Nanobody mutants against a Burkholderiaceae DRBM domain-containing protein

Target, a DRBM domain-containing protein from Burkholderiaceae: MDGFVRHQMEGVSVDIQIVPAQPSGYAARFRVSGEPGDEADWPIVHVAEGPFATAQQAEEAAKSAALVHILEQGGSPRH

Starting nanobody, numbered sequentially along the chain: QLQLVESGGGLVQAGGSMRLSCAASRNIADMIVGWHRQAPGKQRELVAKIYGDETNYADSVKGRFTISRDNTKNTVYLQMNSLKVEDTAVYYCAAIDLAKGAYYWGQGTQVTVSS

Computed backbone of the complex, before any changes:
Amino acid sequence: MDGFVRHQMEGVSVDIQIVPAQPSGYAARFRVSGEPGDEADWPIVHVAEGPFATAQQAEEAAKSAALVHILEQGGSPRH
Amino acid sequence: QLQLVESGGGLVQAGGSMRLSCAASRNIADMIVGWHRQAPGKQRELVAKIYGDETNYADSVKGRFTISRDNTKNTVYLQMNSLKVEDTAVYYCAAIDLAKGAYYWGQGTQVTVSS
């Protein structure tokens, strides 16, 4: 268990970890989840924005950042 | 749920032009839409993206390709000019709905550039 929680979004899954930030607030990291059966090890990406006032804000920022990351990496990791 | 359907591909001679269309089953005005391509034996790469009035291009296509959209037709276009053999690939469109947290992509259309 690596402290990530899987979020199933329409068309893609993303693992998101919310961590406390200093002196206060929240930061987020994400890892793109493949389709079931995918073997790719996607790198962990730190969300550049933050810290966020709430865990929910950090989570939403991570979801948005993950979608843009996937698009910029050439679309679906599965072909 | 959103369906994206690419069209406009085919065979074209080097130096020629071609326009691809990505027709969406509903409004995509507020989405980030990208054109990608995958050549045989290569990884899929982003070619162009559009979000509102902002456009971005891969260095390999700048000055030759133009992404645009017509929101009244729920369609995004890729105008490809000065085509090279190296542009031969399957071209895919993809869309991101940031408000919903969703990612969509199409089935692809083949572009073949012959010398």

All structures and binding effects described here are computed, not measured.

Under K49E, predicted binding to the target is far worse. In the parent sequence, K49 of CDR2 lies against target L71 and forms a salt bridge with target E72. The mutant cannot be placed reliably on the target, plausibly because glutamate turns that attraction into repulsion. K49 stays.

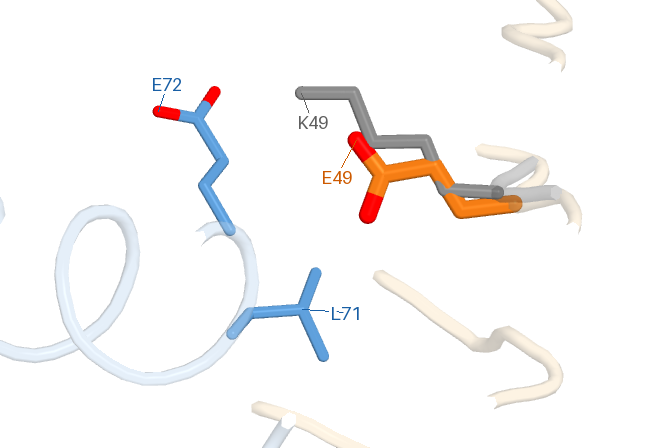
K49E overlaid on the parent pose near target L71 and E72, with the old side chain gray, the new one orange and target residues blue. In every panel, a dashed line is a polar contact in that particular model; some don't hold up in repeat predictions, and the text doesn't count them.

The G101Y change enhances predicted affinity. Glycine at this CDR3 position only grazes target M9, E10 and L67, whereas tyrosine rests against M9, K63 and L67. The ring probably covers nonpolar surface that glycine leaves open. Elsewhere, binder R44 reaches target H79, and binder Q1 loses its backbone hydrogen bond to target E10. G101Y joins the parent sequence.

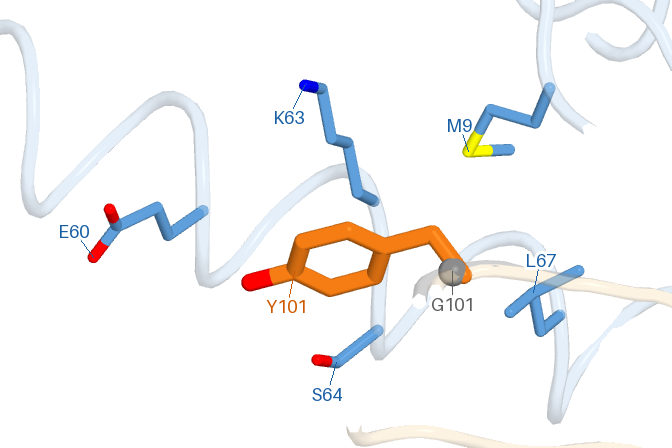
G101Y with target M9, E60, K63, S64 and L67.

The mutant containing L98F is predicted to bind about as tightly as the parent sequence. This CDR3 residue keeps target S64 and trades L67 for V68, one hydrophobic partner for another. Binder L46 and I96 gain contact with target L71, but binder H36 and R44 let go of target G75 and G74, respectively, so gains and losses may cancel. The change is not adopted.

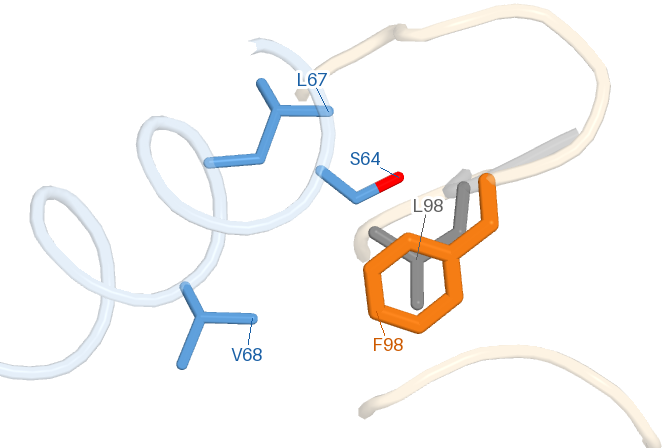
L98F with target S64, L67 and V68.

Modeling suggests that, with I96Q and Y101N together, the binder loses much of its affinity. In the parent CDR3, I96 touches target L67 and V68, while Y101 covers target M9, K63 and L67. No dependable binding arrangement emerges for the mutant. Polar amides likely suit this largely nonpolar surface poorly, though neither change can be blamed alone. Both are dropped.

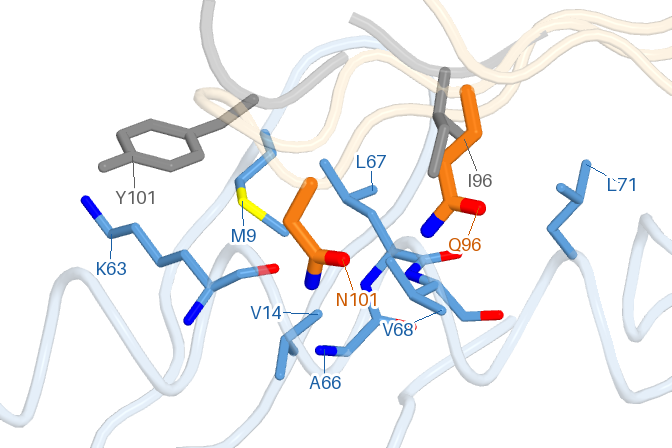
I96Q and Y101N overlaid on the parent pose, with target M9, K63, L67, V68 and L71.

With Y103L in place, predicted binding stays about level. The CDR3 tyrosine contacts target V12, I70, L71 and G75 and hydrogen-bonds to the backbone of S76. Leucine keeps only I70 of these, but the backbone-to-backbone hydrogen bond with target E10 survives. The ring and hydroxyl therefore seem dispensable. The parent sequence is unchanged.

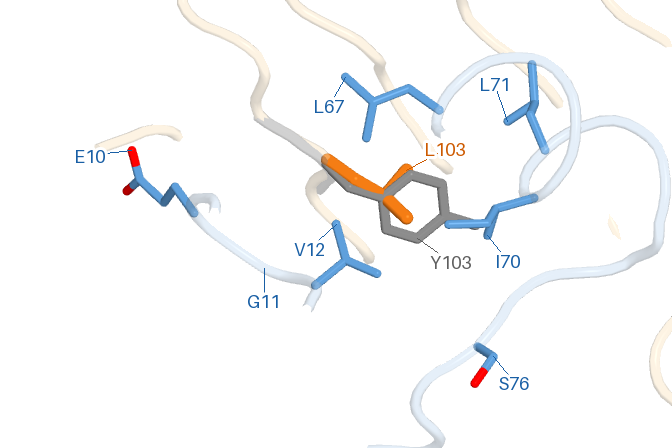
Y103L with target E10, V12, I70, L71 and S76.

Introduced together into the parent sequence, I32L and G34D greatly loosen predicted binding. Both sites are in CDR1, where I32 leans on target L71 and G34 just brushes it. The mutant has no reliably modeled position on the target. An acid beside that leucine could be costly to bury, but its effect is not separated from that of I32L. Neither is kept.

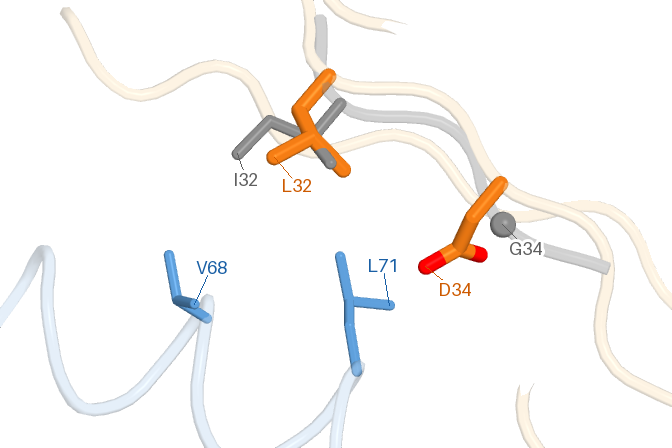
I32L and G34D with target V68 and L71.

Under Y101I, computed binding is worse. Isoleucine still touches target M9, K63 and L67 and adds S64, so the local contacts do not explain the drop. A flat ring may fit here better than a branched chain. Farther away, the shifts are mixed, with binder H36 losing target G75 and binder L46 gaining target L71, among others. Y101 stays.

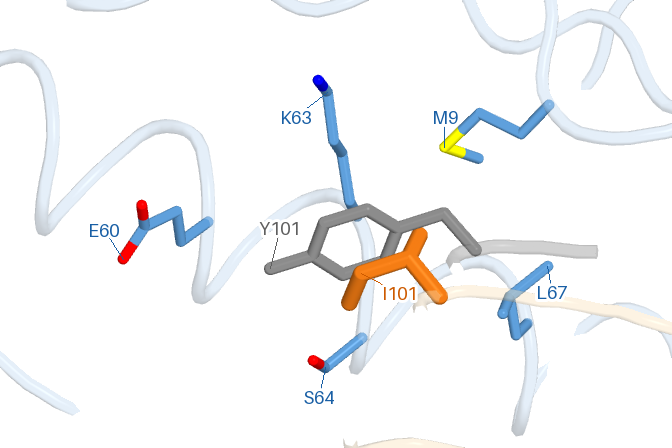
Y101I with target M9, E60, K63, S64 and L67.

The paired G34V and I96F changes sharply reduce predicted affinity. Binder G34 sits at the edge of target L71, and binder I96 meets L67 and V68 on the same target helix. The mutant yields no trustworthy complex. Enlarging both residues may crowd the helix, although their separate effects are unknown. Both are discarded.

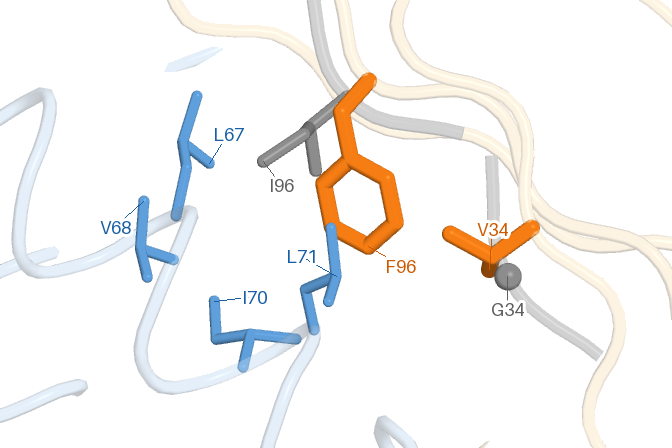
G34V and I96F with target L67, V68, I70 and L71.

The mutant containing I32M and Y103I is predicted to bind more tightly. M32 retains target L71 and also reaches V68. I103 preserves the backbone bond to target E10 and contact with V12 and I70, while exchanging L71, G75 and S76 for G11 and L67. A closer hydrophobic fit may outweigh the loss of target G75 by binder H36 and of target H79 by binder R44. Both changes enter the parent sequence.

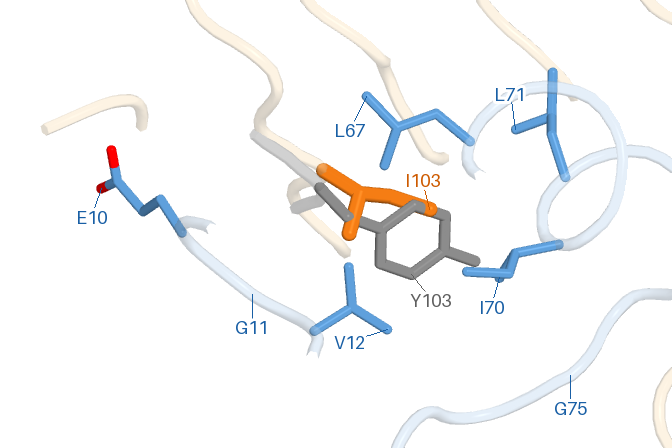
Y103I with target E10, G11, V12, L67, I70, L71 and G75.

Modeling suggests that, upon Y101F, the binder roughly retains its affinity. In the current parent sequence, Y101 touches target M9, E60, K63 and L67. Phenylalanine keeps E60 and K63, while binder K49 and W105 pick up target L71 and G75, respectively. The hydroxyl appears to add little. Tyrosine is retained.

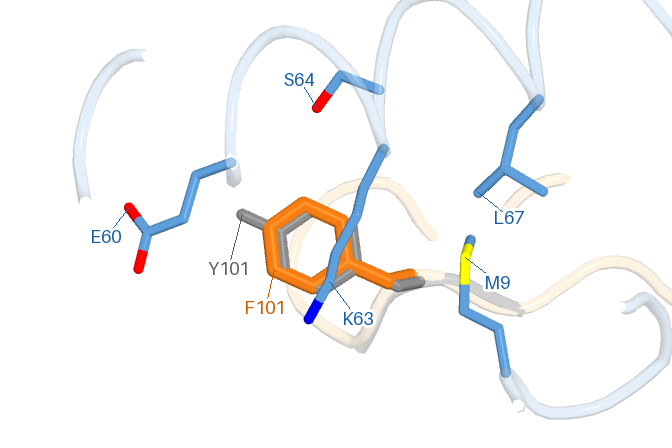
Y101F with target M9, E60, K63, S64 and L67.

With Y101H in place, predicted binding holds about steady. Histidine keeps target M9, E60 and K63, loses L67 and forms a hydrogen bond to S64. Together with the phenylalanine and isoleucine results, this suggests that a flat ring matters more than its exact polarity. The parent sequence keeps Y101.

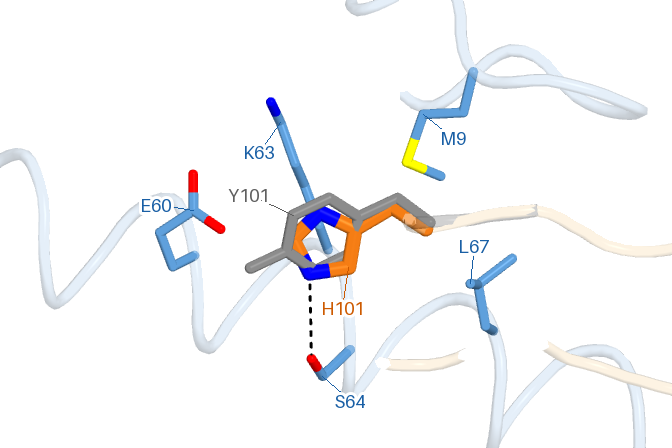
Y101H with target M9, E60, K63, S64 and L67.

Built into the parent sequence, the M32I reversion approximately preserves predicted binding. Methionine lies against target V68 and L71, whereas isoleucine only skims them. Since losing that packing costs so little, Y103I probably supplies most of the earlier gain from the pair. M32 remains.

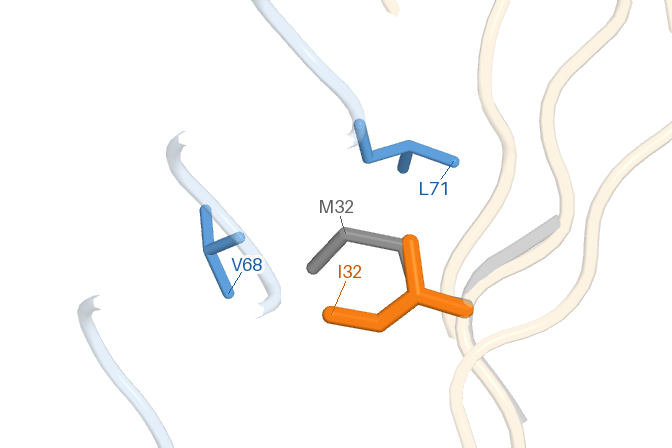
M32I with target V68 and L71.

Under L98F, now alongside M32 and I103, predicted binding is better. Phenylalanine again keeps target S64 and swaps L67 for V68. This time binder R44 gains a hydrogen bond to the backbone of target G74, and binder L46 and K49 settle against target L71, although binder Y101 and I103 lose target L67 and V12, respectively. The same change is neutral in the earlier background, so its value seems to depend on how the surrounding interface adjusts. F98 is carried forward.

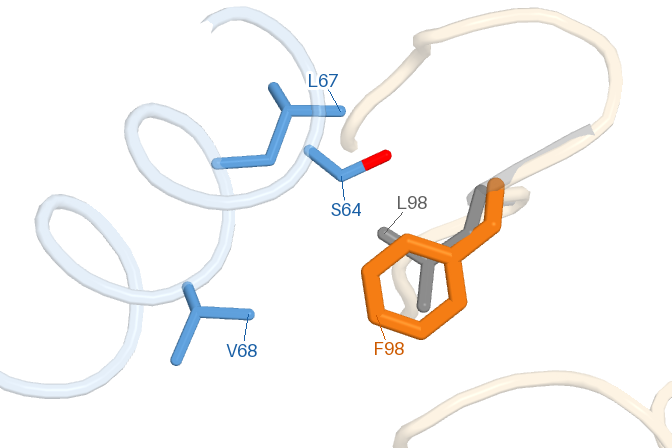
L98F with target S64, L67 and V68.

The I103Q change greatly reduces predicted affinity. Isoleucine packs against target G11, L67 and L71. Glutamine gives up that packing, though it keeps the backbone bond to target E10 and adds a hydrogen bond to the backbone of L67. The extra bond apparently cannot replace the nonpolar bulk that tyrosine, leucine and isoleucine all provide. I103 stays.

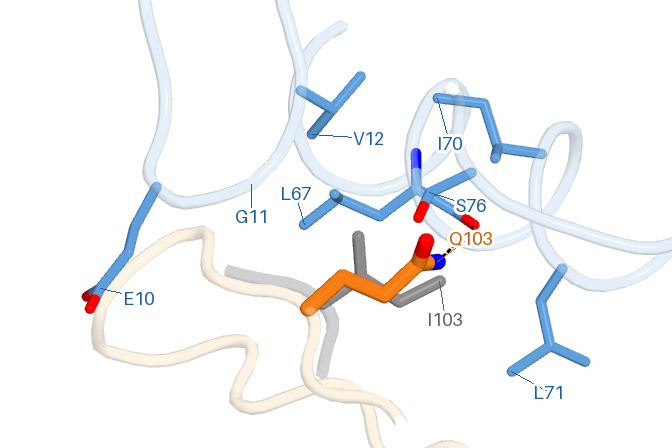
I103Q with target E10, G11, V12, L67, I70 and L71.

The mutant containing I96F and Y101L is predicted to bind far more loosely. F96 keeps target L67 and L71 but exchanges V68 for I70. L101 keeps target K63 and adds S64, losing M9 and E60. The whole binder shifts, and its M32, H36 and R44 lose contacts with target V68, L71 and G74, respectively. Crowding at 96, loss of the ring at 101, or both could be responsible. Neither change is kept.

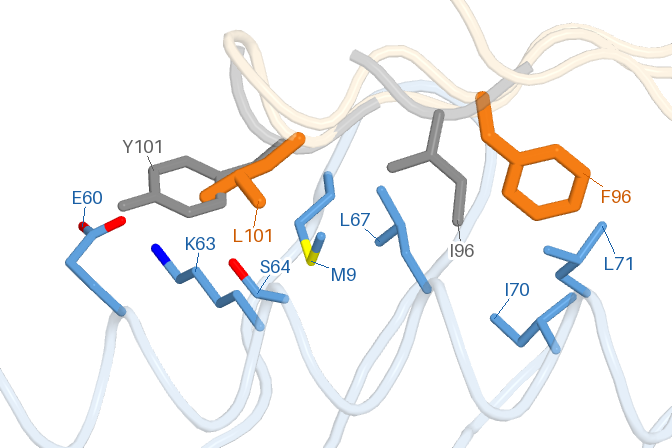
I96F and Y101L with target M9, E60, K63, S64, L67, I70 and L71.

Modeling suggests that, upon A94F, the binder loses a great deal of affinity. Alanine at the base of CDR3 scarcely reaches target L71. Phenylalanine makes full contact, but binder L46 loses that same leucine, binder M32 loses target V68, and binder R44 loses its bond to target G74. The ring probably wedges the surfaces apart. A94 is retained.

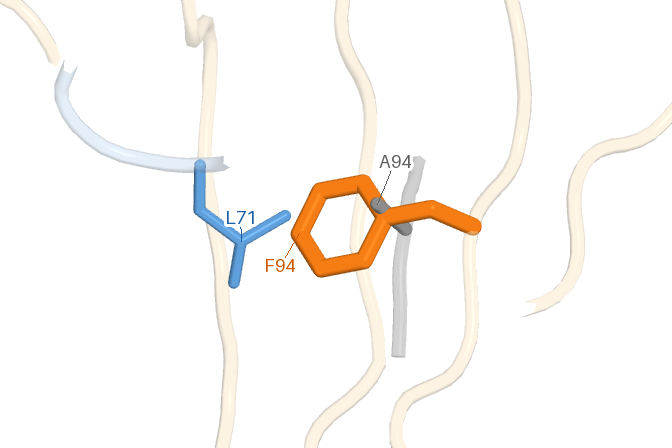
A94F with target L71.

The best design carries I32M, L98F, G101Y and Y103I. It is predicted to bind far better than the starting nanobody, with moderate confidence in the modeled interface.

Final sequence: QLQLVESGGGLVQAGGSMRLSCAASRNIADMMVGWHRQAPGKQRELVAKIYGDETNYADSVKGRFTISRDNTKNTVYLQMNSLKVEDTAVYYCAAIDFAKYAIYWGQGTQVTVSS

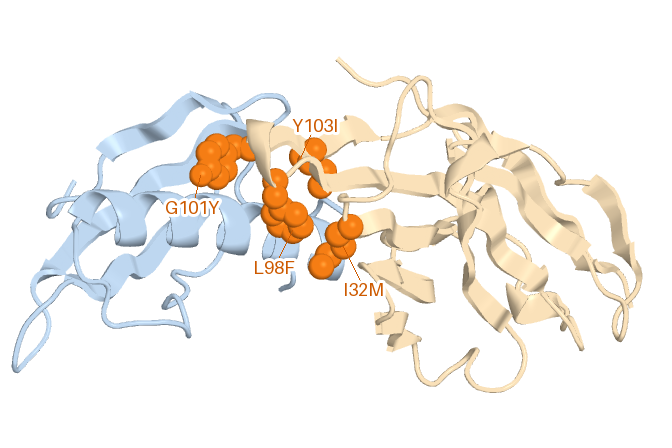
The final complex, with the target pale blue, the binder pale orange and side chains that differ from the start as orange spheres.

The predictions favor a binder that fits hydrophobic side chains around target L67, V68 and L71. Binder I96 and a nonpolar residue at 103, preferably isoleucine, sit at the center of this patch. Methionine and isoleucine both serve at 32, and phenylalanine at 98 helps once M32 and I103 are present. Binder position 101 favors a ring near target M9, E60 and K63, with tyrosine, phenylalanine and histidine faring about equally.

Around that core, the favored design pairs binder K49 with target E72, bonds binder Y104 and the backbone of I103 to target E10, and bonds binder H36 and R44 to the target backbone at L71 and G74. On the binder, the predictions disfavor an acid at 49, glutamine at 103, glycine or isoleucine at 101, and a large ring at 94. Replacing G34 or I96 also looks risky, although that evidence comes only from paired changes.